# Minibinder variants against a DUF4259 domain-containing protein

Target, a DUF4259 domain-containing protein: MGAWGRNVFQNDTALDIVDEVLDGTFDLDEFRRNFRRDEDEGYLTASQGAALLTLGALVRIARNEDHADLEALLEHAETDEVDLTAFIDQFSDEDIETLRELIGVVIREPSCSELYQLWEESGELEQWLEYSRECLP

Starting binder: SKAMEEATMEAIKPVVKALKKESDRIVADPGVPEAERQAAIGAIEALHATVQAILDEAIAQGGSKKYIIFLKRNLRFFDRMRGRLQ

Predicted structure:
């Protein structure tokens, strides 16, 4: 299991977000509108969960906090460093708290998170939970 | 020149964003006519060819590292989008 996690390379949602952030075209307001349009109250799909974990990881990296995915991000970007200022400047303190709360739902239990259910069924739940808690901003 | 590279990158960004939005709509809706799906694939292939030519020229003329990385990343993005539509 790699530092970025196997889901990054098998997860088009995460790769799309990362590429938009690296290009400077990620728009948090647009993300929020699309997320709310697709939201089924109380339940998060695997794609929604993957997106939230990715945003959490990127926020931590942008704040210069240790995160397991930094090396994988740099390899994907083909660079020794990334500038995430345009990304992180879009988040208010309230936005960060909301992100933490939503990631909390992703990792809570299978009844509220498709991603939790899939990792539990895979038999790798504990490894995934350890990784996912490191995505909390 | 660096000014021309910046102008090219800024011109590409909104086109890529619009194409991704259209591709995501088509992927999410199984009722989309096949002709519309094929038109989206064609648009991706046309953009891929255009950006590949820009990359080849940038390499030949010693374009900046930032520019070449941007072009390469977007070519991979186009391959991902096309794969989702196929």
């Amino acid at each position: 299991m790699g530092a970025w996690g196997r889901n990054v390379f098998q997860n088009d949602t995460a790769l799309d977000i990362v590429d938009e952030v690296l290009d400077g075209t990620f728009d948090l307001d647009e993300f929020r509108r699309n997320f709310r349009r697709d939201e089924d109250e109380g339940y998060l799909t695997a794609s929604q969960g993957a997106a939230l974990l990715t945003l959490g990881a990127l926020v931590r990296i942008a704040r210069n906090e240790d995160h397991a995915d930094l090396e994988a991000l740099l390899e994907h970007a083909e660079t020794d460093e990334v500038d995430l200022t345009a990304f992180i400047d879009q988040f208010s303190d309230e936005d960060i708290e909301t992100l933490r709360e939503l990631i909390g739902v992703v990792i809570r239990e299978p009844s509220c998170s498709e991603l939790y259910q899939l990792w539990e069924e895979s038999g790798e739940l504990e490894q995934w939970l350890e990784y996912s808690r490191e995505c909390l901003p | 020149s660096k000014a021309m590279e910046e102008a090219t990158m800024e011109a590409i960004k909104p086109v890529v964003k619009a194409l991704k939005k259209e591709s995501d709509r088509i992927v999410a809706d199984p009722g989309v006519p096949e002709a519309e799906r094929q038109a989206a694939i064609g648009a991706i292939e046309a953009l891929h060819a255009t950006v590949q030519a820009i990359l080849d020229e940038a390499i030949a003329q010693g374009g900046s590292k930032k520019y070449i990385i941007f072009l390469k990343r977007n070519l991979r993005f186009f391959d991902r989008m096309r794969g989702r539509l196929q």

All structures here are computed rather than measured, so read every binding outcome as a prediction.

## Isoleucine in place of Arg80

Problem: Is a binder with isoleucine in place of Arg80 worth synthesizing for tighter binding?

Solution: No, it is predicted to bind far worse. Arg80, on the binder's third helix, rests against target Leu15 and forms salt bridges with target Asp16 and Asp19. Uncharged isoleucine cannot form these bridges, and the variant has no reliable placement. The template, meaning the best design so far, remains the starting binder.

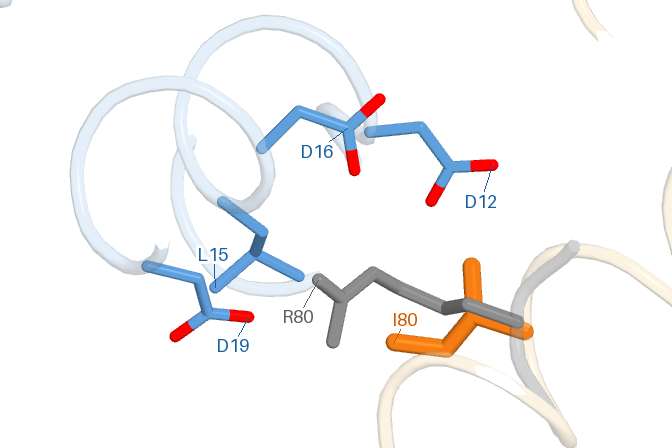
Isoleucine (orange) in place of Arg80 (gray), overlaid on the template's pose, with target Asp12, Leu15, Asp16 and Asp19 in blue. Here and below, any dashes link polar atoms that lie close in one sampled model; the text counts only contacts that most of the models share.

## Histidine in place of Arg80

Problem: What is the binding outcome of histidine in place of Arg80?

Solution: A large predicted reduction. The bound arrangement is uncertain, but histidine, shorter and mostly neutral, probably cannot bridge target Asp16 and Asp19 as arginine does.

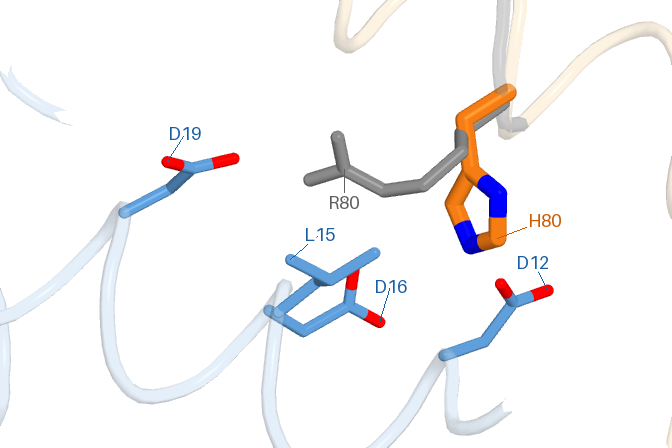
Histidine in place of Arg80, overlaid on the template's pose, with target Leu15, Asp16 and Asp19.

## Isoleucine in place of Arg73

Problem: True or false: isoleucine in place of Arg73 would boost the binder's affinity.

Solution: False; predicted affinity goes down. Arg73, also on the third helix, lies against target Asp19 and Leu22 and pairs with target Asp23. The variant docks without confidence, plausibly because that salt bridge needs a positive charge.

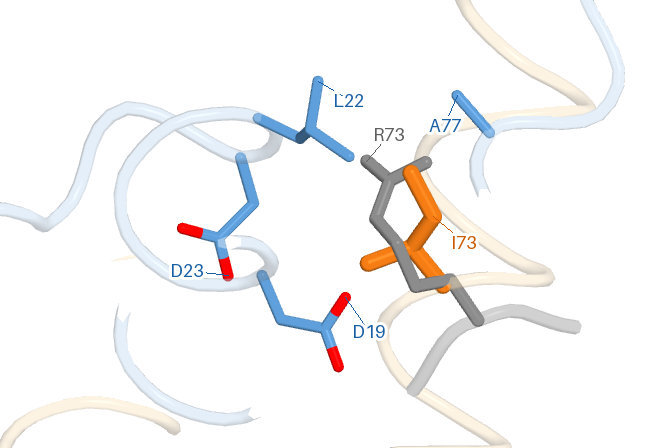
Isoleucine in place of Arg73, with target Asp19, Leu22, Asp23 and Ala77.

## Proline in place of Arg73

Problem: Weaker or stronger: the binder with proline in place of Arg73?

Solution: Weaker, as modelled, with no dependable binding geometry. Proline removes the charge facing target Asp23 and, lacking a backbone amide hydrogen, may also disturb the helix.

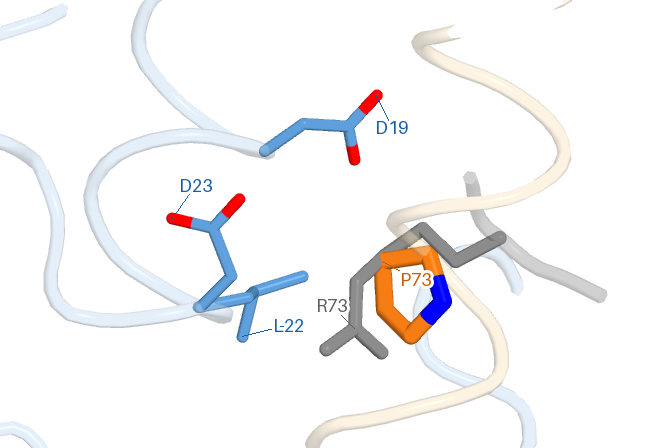
Proline in place of Arg73, with target Asp19, Leu22 and Asp23.

## Methionine in place of Arg73

Problem: If tighter binding is the goal, is methionine in place of Arg73 worth making?

Solution: No, it is expected to bind worse. Its placement is uncertain. Methionine is long and flexible but neutral, which suggests that nonpolar packing cannot replace arginine's pairing with target Asp23.

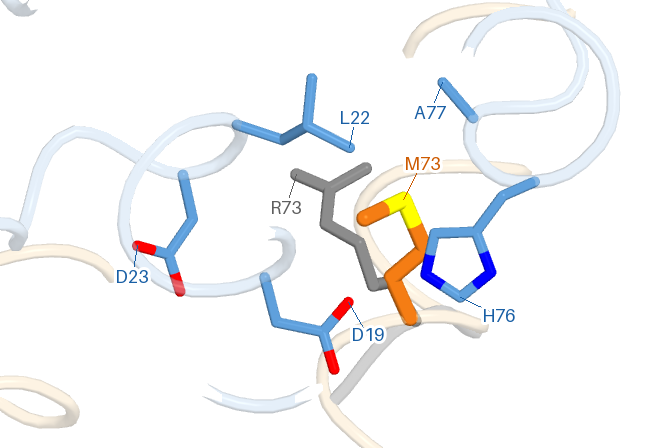
Methionine in place of Arg73, with target Asp19, Leu22, Asp23, His76 and Ala77.

## Glutamine in place of Asn74

Problem: What does glutamine in place of Asn74 do to binding?

Solution: It brings a large predicted improvement. Both amides hydrogen-bond to target Asp23 from the third helix, so the contacts alone do not explain the gain. Glutamine's extra methylene may allow a more comfortable reach. This variant becomes the template.

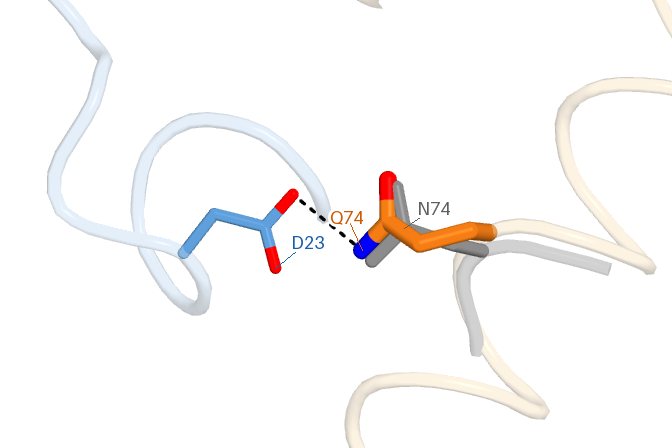
Glutamine in place of Asn74, with target Asp23.

## Proline in place of Phe70

Problem: True or false: proline in place of Phe70 would raise affinity.

Solution: False; computed affinity falls sharply. Phe70 leans on target Asp23, whereas proline makes no consistent contact. Binder Phe77 gains contact with target Glu20, but binder Lys13 and Gln74 lose their hydrogen bonds to target Asp23, perhaps because proline distorts the third helix.

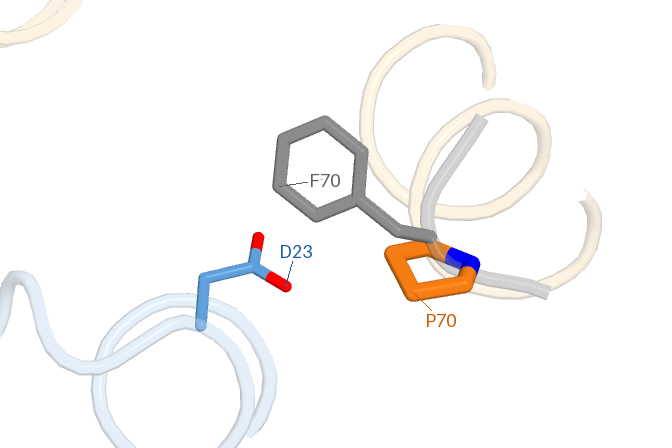
Proline in place of Phe70, with target Asp23.

## Asparagine in place of Arg73

Problem: Does asparagine in place of Arg73 make binding weaker or stronger?

Solution: Much weaker, by prediction. No trustworthy pose emerges. Short, neutral asparagine probably matches neither arginine's reach to target Leu22 nor its attraction to target Asp23.

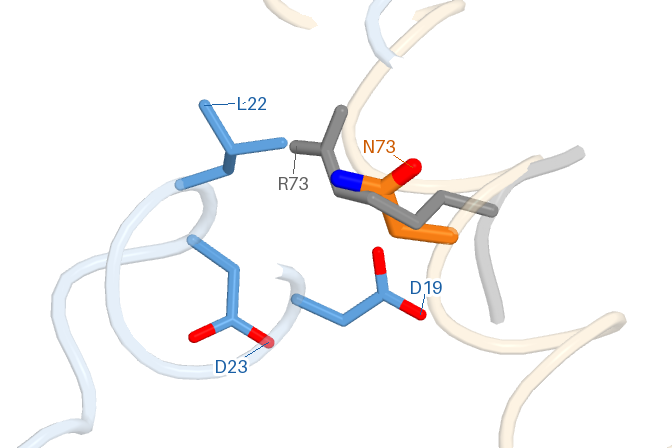
Asparagine in place of Arg73, with target Asp19, Leu22 and Asp23.

## Tyrosine in place of Arg73

Problem: Is the variant with tyrosine in place of Arg73 worth synthesizing for tighter binding?

Solution: No, its predicted binding is far worse, and its position on the target is unresolved. Tyrosine offers bulk and a hydroxyl but, like the other replacements here, no charge to pair with target Asp23.

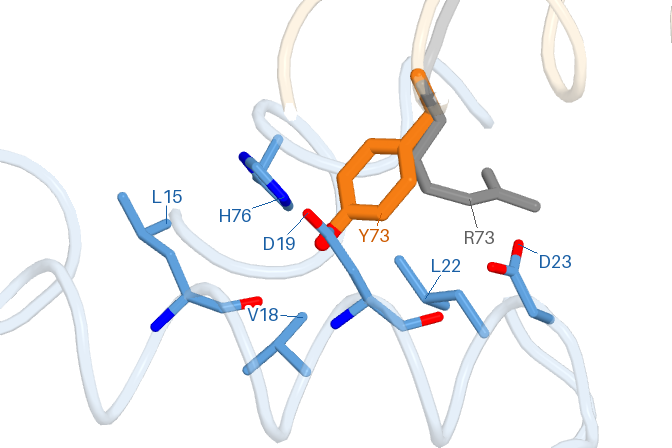
Tyrosine in place of Arg73, overlaid on the template's pose, with target Asp19, Leu22 and Asp23.

## Arginine in place of Phe77

Problem: What is the binding outcome of arginine in place of Phe77?

Solution: A predicted improvement. Phe77, on the third helix, sits against target Asp16. Arginine instead lies along target Asp19 and forms salt bridges with target Glu20 and Asp23, apparently suiting this acidic surface better. Binder Arg80 and Arg84 also gain hydrogen bonds to the backbones of target Leu15 and Asp12, respectively. The mutation joins Gln74 in the template.

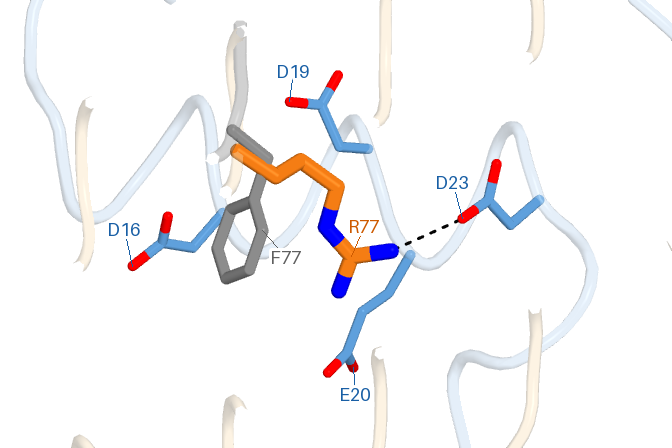
Arginine in place of Phe77, with target Asp16, Asp19, Glu20 and Asp23.

## Lysine in place of Arg80

Problem: True or false: lysine in place of Arg80 would boost affinity.

Solution: False; modelled affinity drops steeply. Lysine keeps the salt bridge to target Asp16 but loses the Asp19 bridge, the Leu15 backbone hydrogen bond and the packing against Asp12 and Leu15. Binder Lys17 and Arg77 also lose their bridges to target Glu20, and binder Arg73 leaves target Leu22. Charge alone seems insufficient here.

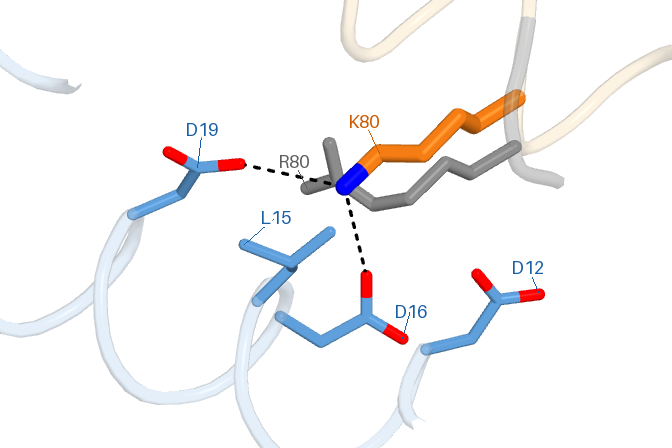
Lysine in place of Arg80, with target Asp12, Leu15, Asp16 and Asp19.

## Tyrosine in place of Arg80

Problem: Weaker or stronger: the binder with tyrosine in place of Arg80?

Solution: Far weaker, as computed. The variant cannot be placed reliably, and a rigid, neutral ring is probably a poor substitute for arginine beside target Asp16 and Asp19.

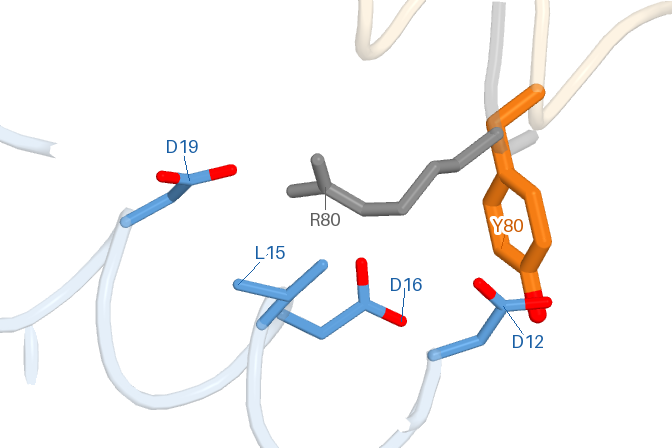
Tyrosine in place of Arg80, with target Asp12, Leu15, Asp16 and Asp19.

## Asparagine in place of Arg77

Problem: Is asparagine in place of Arg77 worth making for a tighter binder?

Solution: No, it is predicted to bind worse. Arginine's salt bridges with target Glu20 and Asp23 give way to glancing contact with target Asp19 and Asp23. Binder Lys17 also loses its bridge to target Glu20.

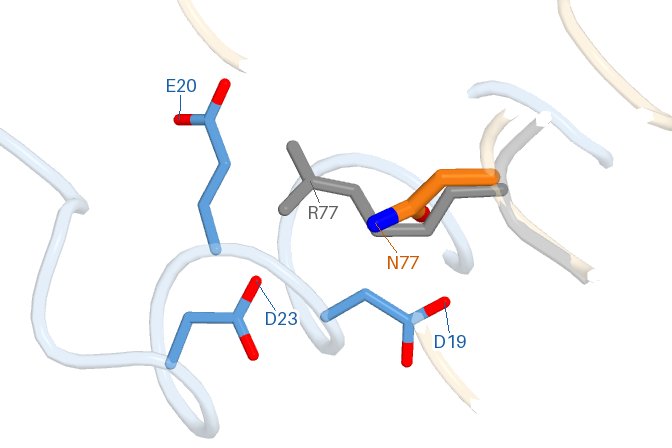
Asparagine in place of Arg77, with target Asp19, Glu20 and Asp23.

## Methionine in place of Arg80

Problem: What follows for binding from methionine in place of Arg80?

Solution: A predicted reduction. Methionine gives up arginine's salt bridges and hydrogen bond but still rests against target Asp12 and Leu15, which may be why it costs less than lysine. Binder Arg76 trades target Glu78 for target Asp19 and His76, binder Phe70 leaves target Asp23, and binder Arg84 loses its hydrogen bond to target Asp12.

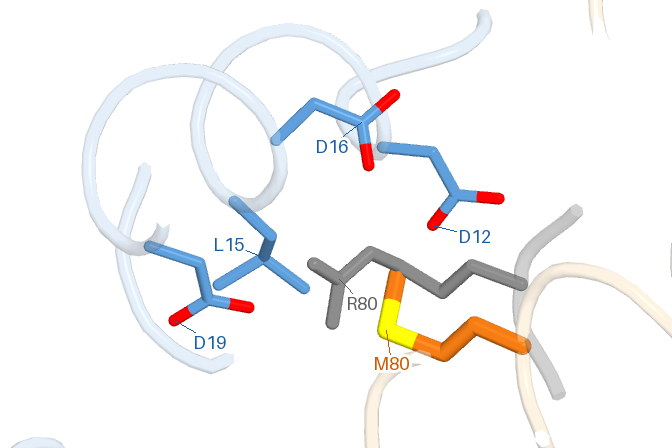
Methionine in place of Arg80, with target Asp12, Leu15, Asp16 and Asp19.

## Lysine in place of Arg77

Problem: True or false: lysine in place of Arg77 would increase affinity.

Solution: False; predicted affinity stays about level. Lysine preserves the packing against target Asp19 and the bridge to target Asp23. Target Glu20 loses its bridges to this position and to binder Lys17, which suggests they matter less. The template keeps Arg77.

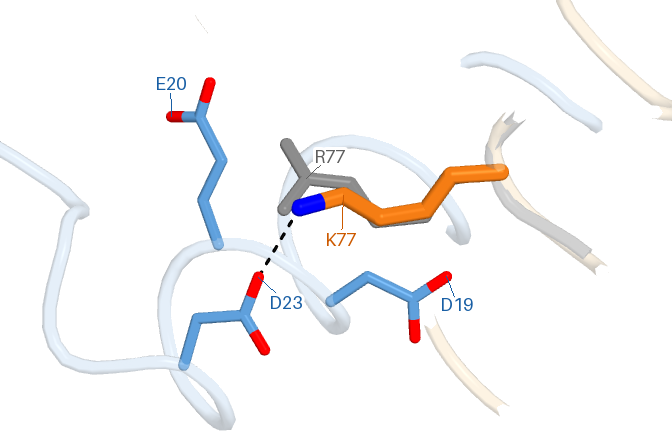
Lysine in place of Arg77, with target Asp19, Glu20 and Asp23.

## Glutamate in place of Arg84

Problem: Is binding weaker or stronger with glutamate in place of Arg84?

Solution: Far weaker, by prediction. Arg84, near the third helix's end, pairs with target Asp16 and hydrogen-bonds to the backbone of target Asp12. Glutamate instead puts a negative charge near Asp12, probably repelling it. Both binder bridges to target Glu20 also disappear, as does binder Arg80's hydrogen bond to target Leu15.

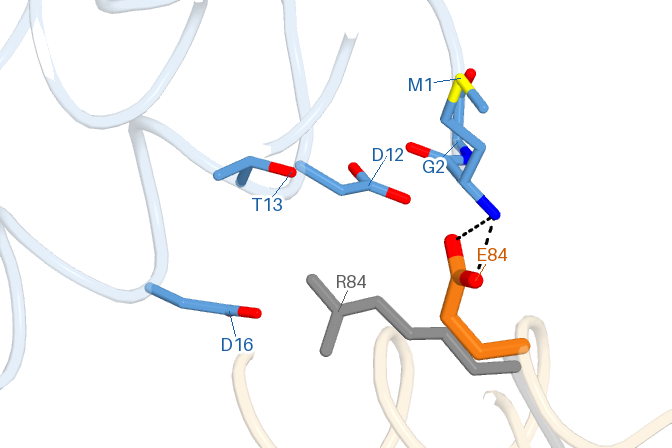
Glutamate in place of Arg84, with target Asp12, Thr13 and Asp16.

## What this target wants from a binder

The best design carries glutamine in place of Asn74 and arginine in place of Phe77. Its interface is modelled with confidence, and it is predicted to bind far better than the starting binder.

Final binder: SKAMEEATMEAIKPVVKALKKESDRIVADPGVPEAERQAAIGAIEALHATVQAILDEAIAQGGSKKYIIFLKRQLRRFDRMRGRLQ

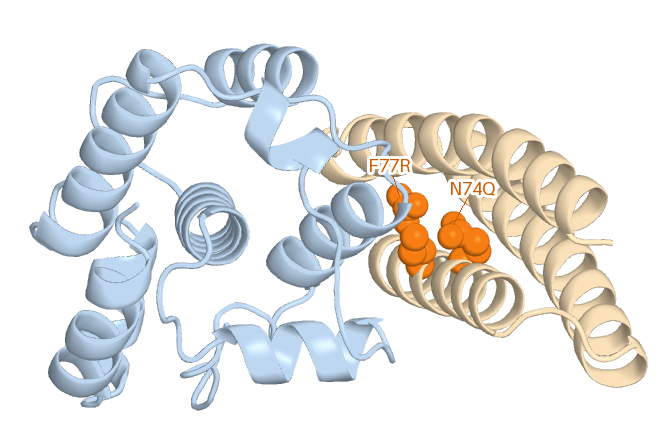
The final complex, with the target pale blue, the binder pale orange, and binder Gln74 and Arg77 as orange spheres.

The predictions favor a positively charged third helix facing the target's acidic stretch from Asp12 to Asp23. They favor arginine at binder positions 73, 80 and 84, and at 80 even lysine falls well short. Position 77 accepts arginine or lysine, while 74 does much better with glutamine than asparagine. Binder Phe70 supplies packing against target Asp23. Binder Lys13, Lys17, Lys20, Ile69 and Arg76 add contacts whose individual importance is untested.

The predictions argue against neutral side chains at binder positions 73, 77 and 80, proline within the third helix, and a negative charge at 84.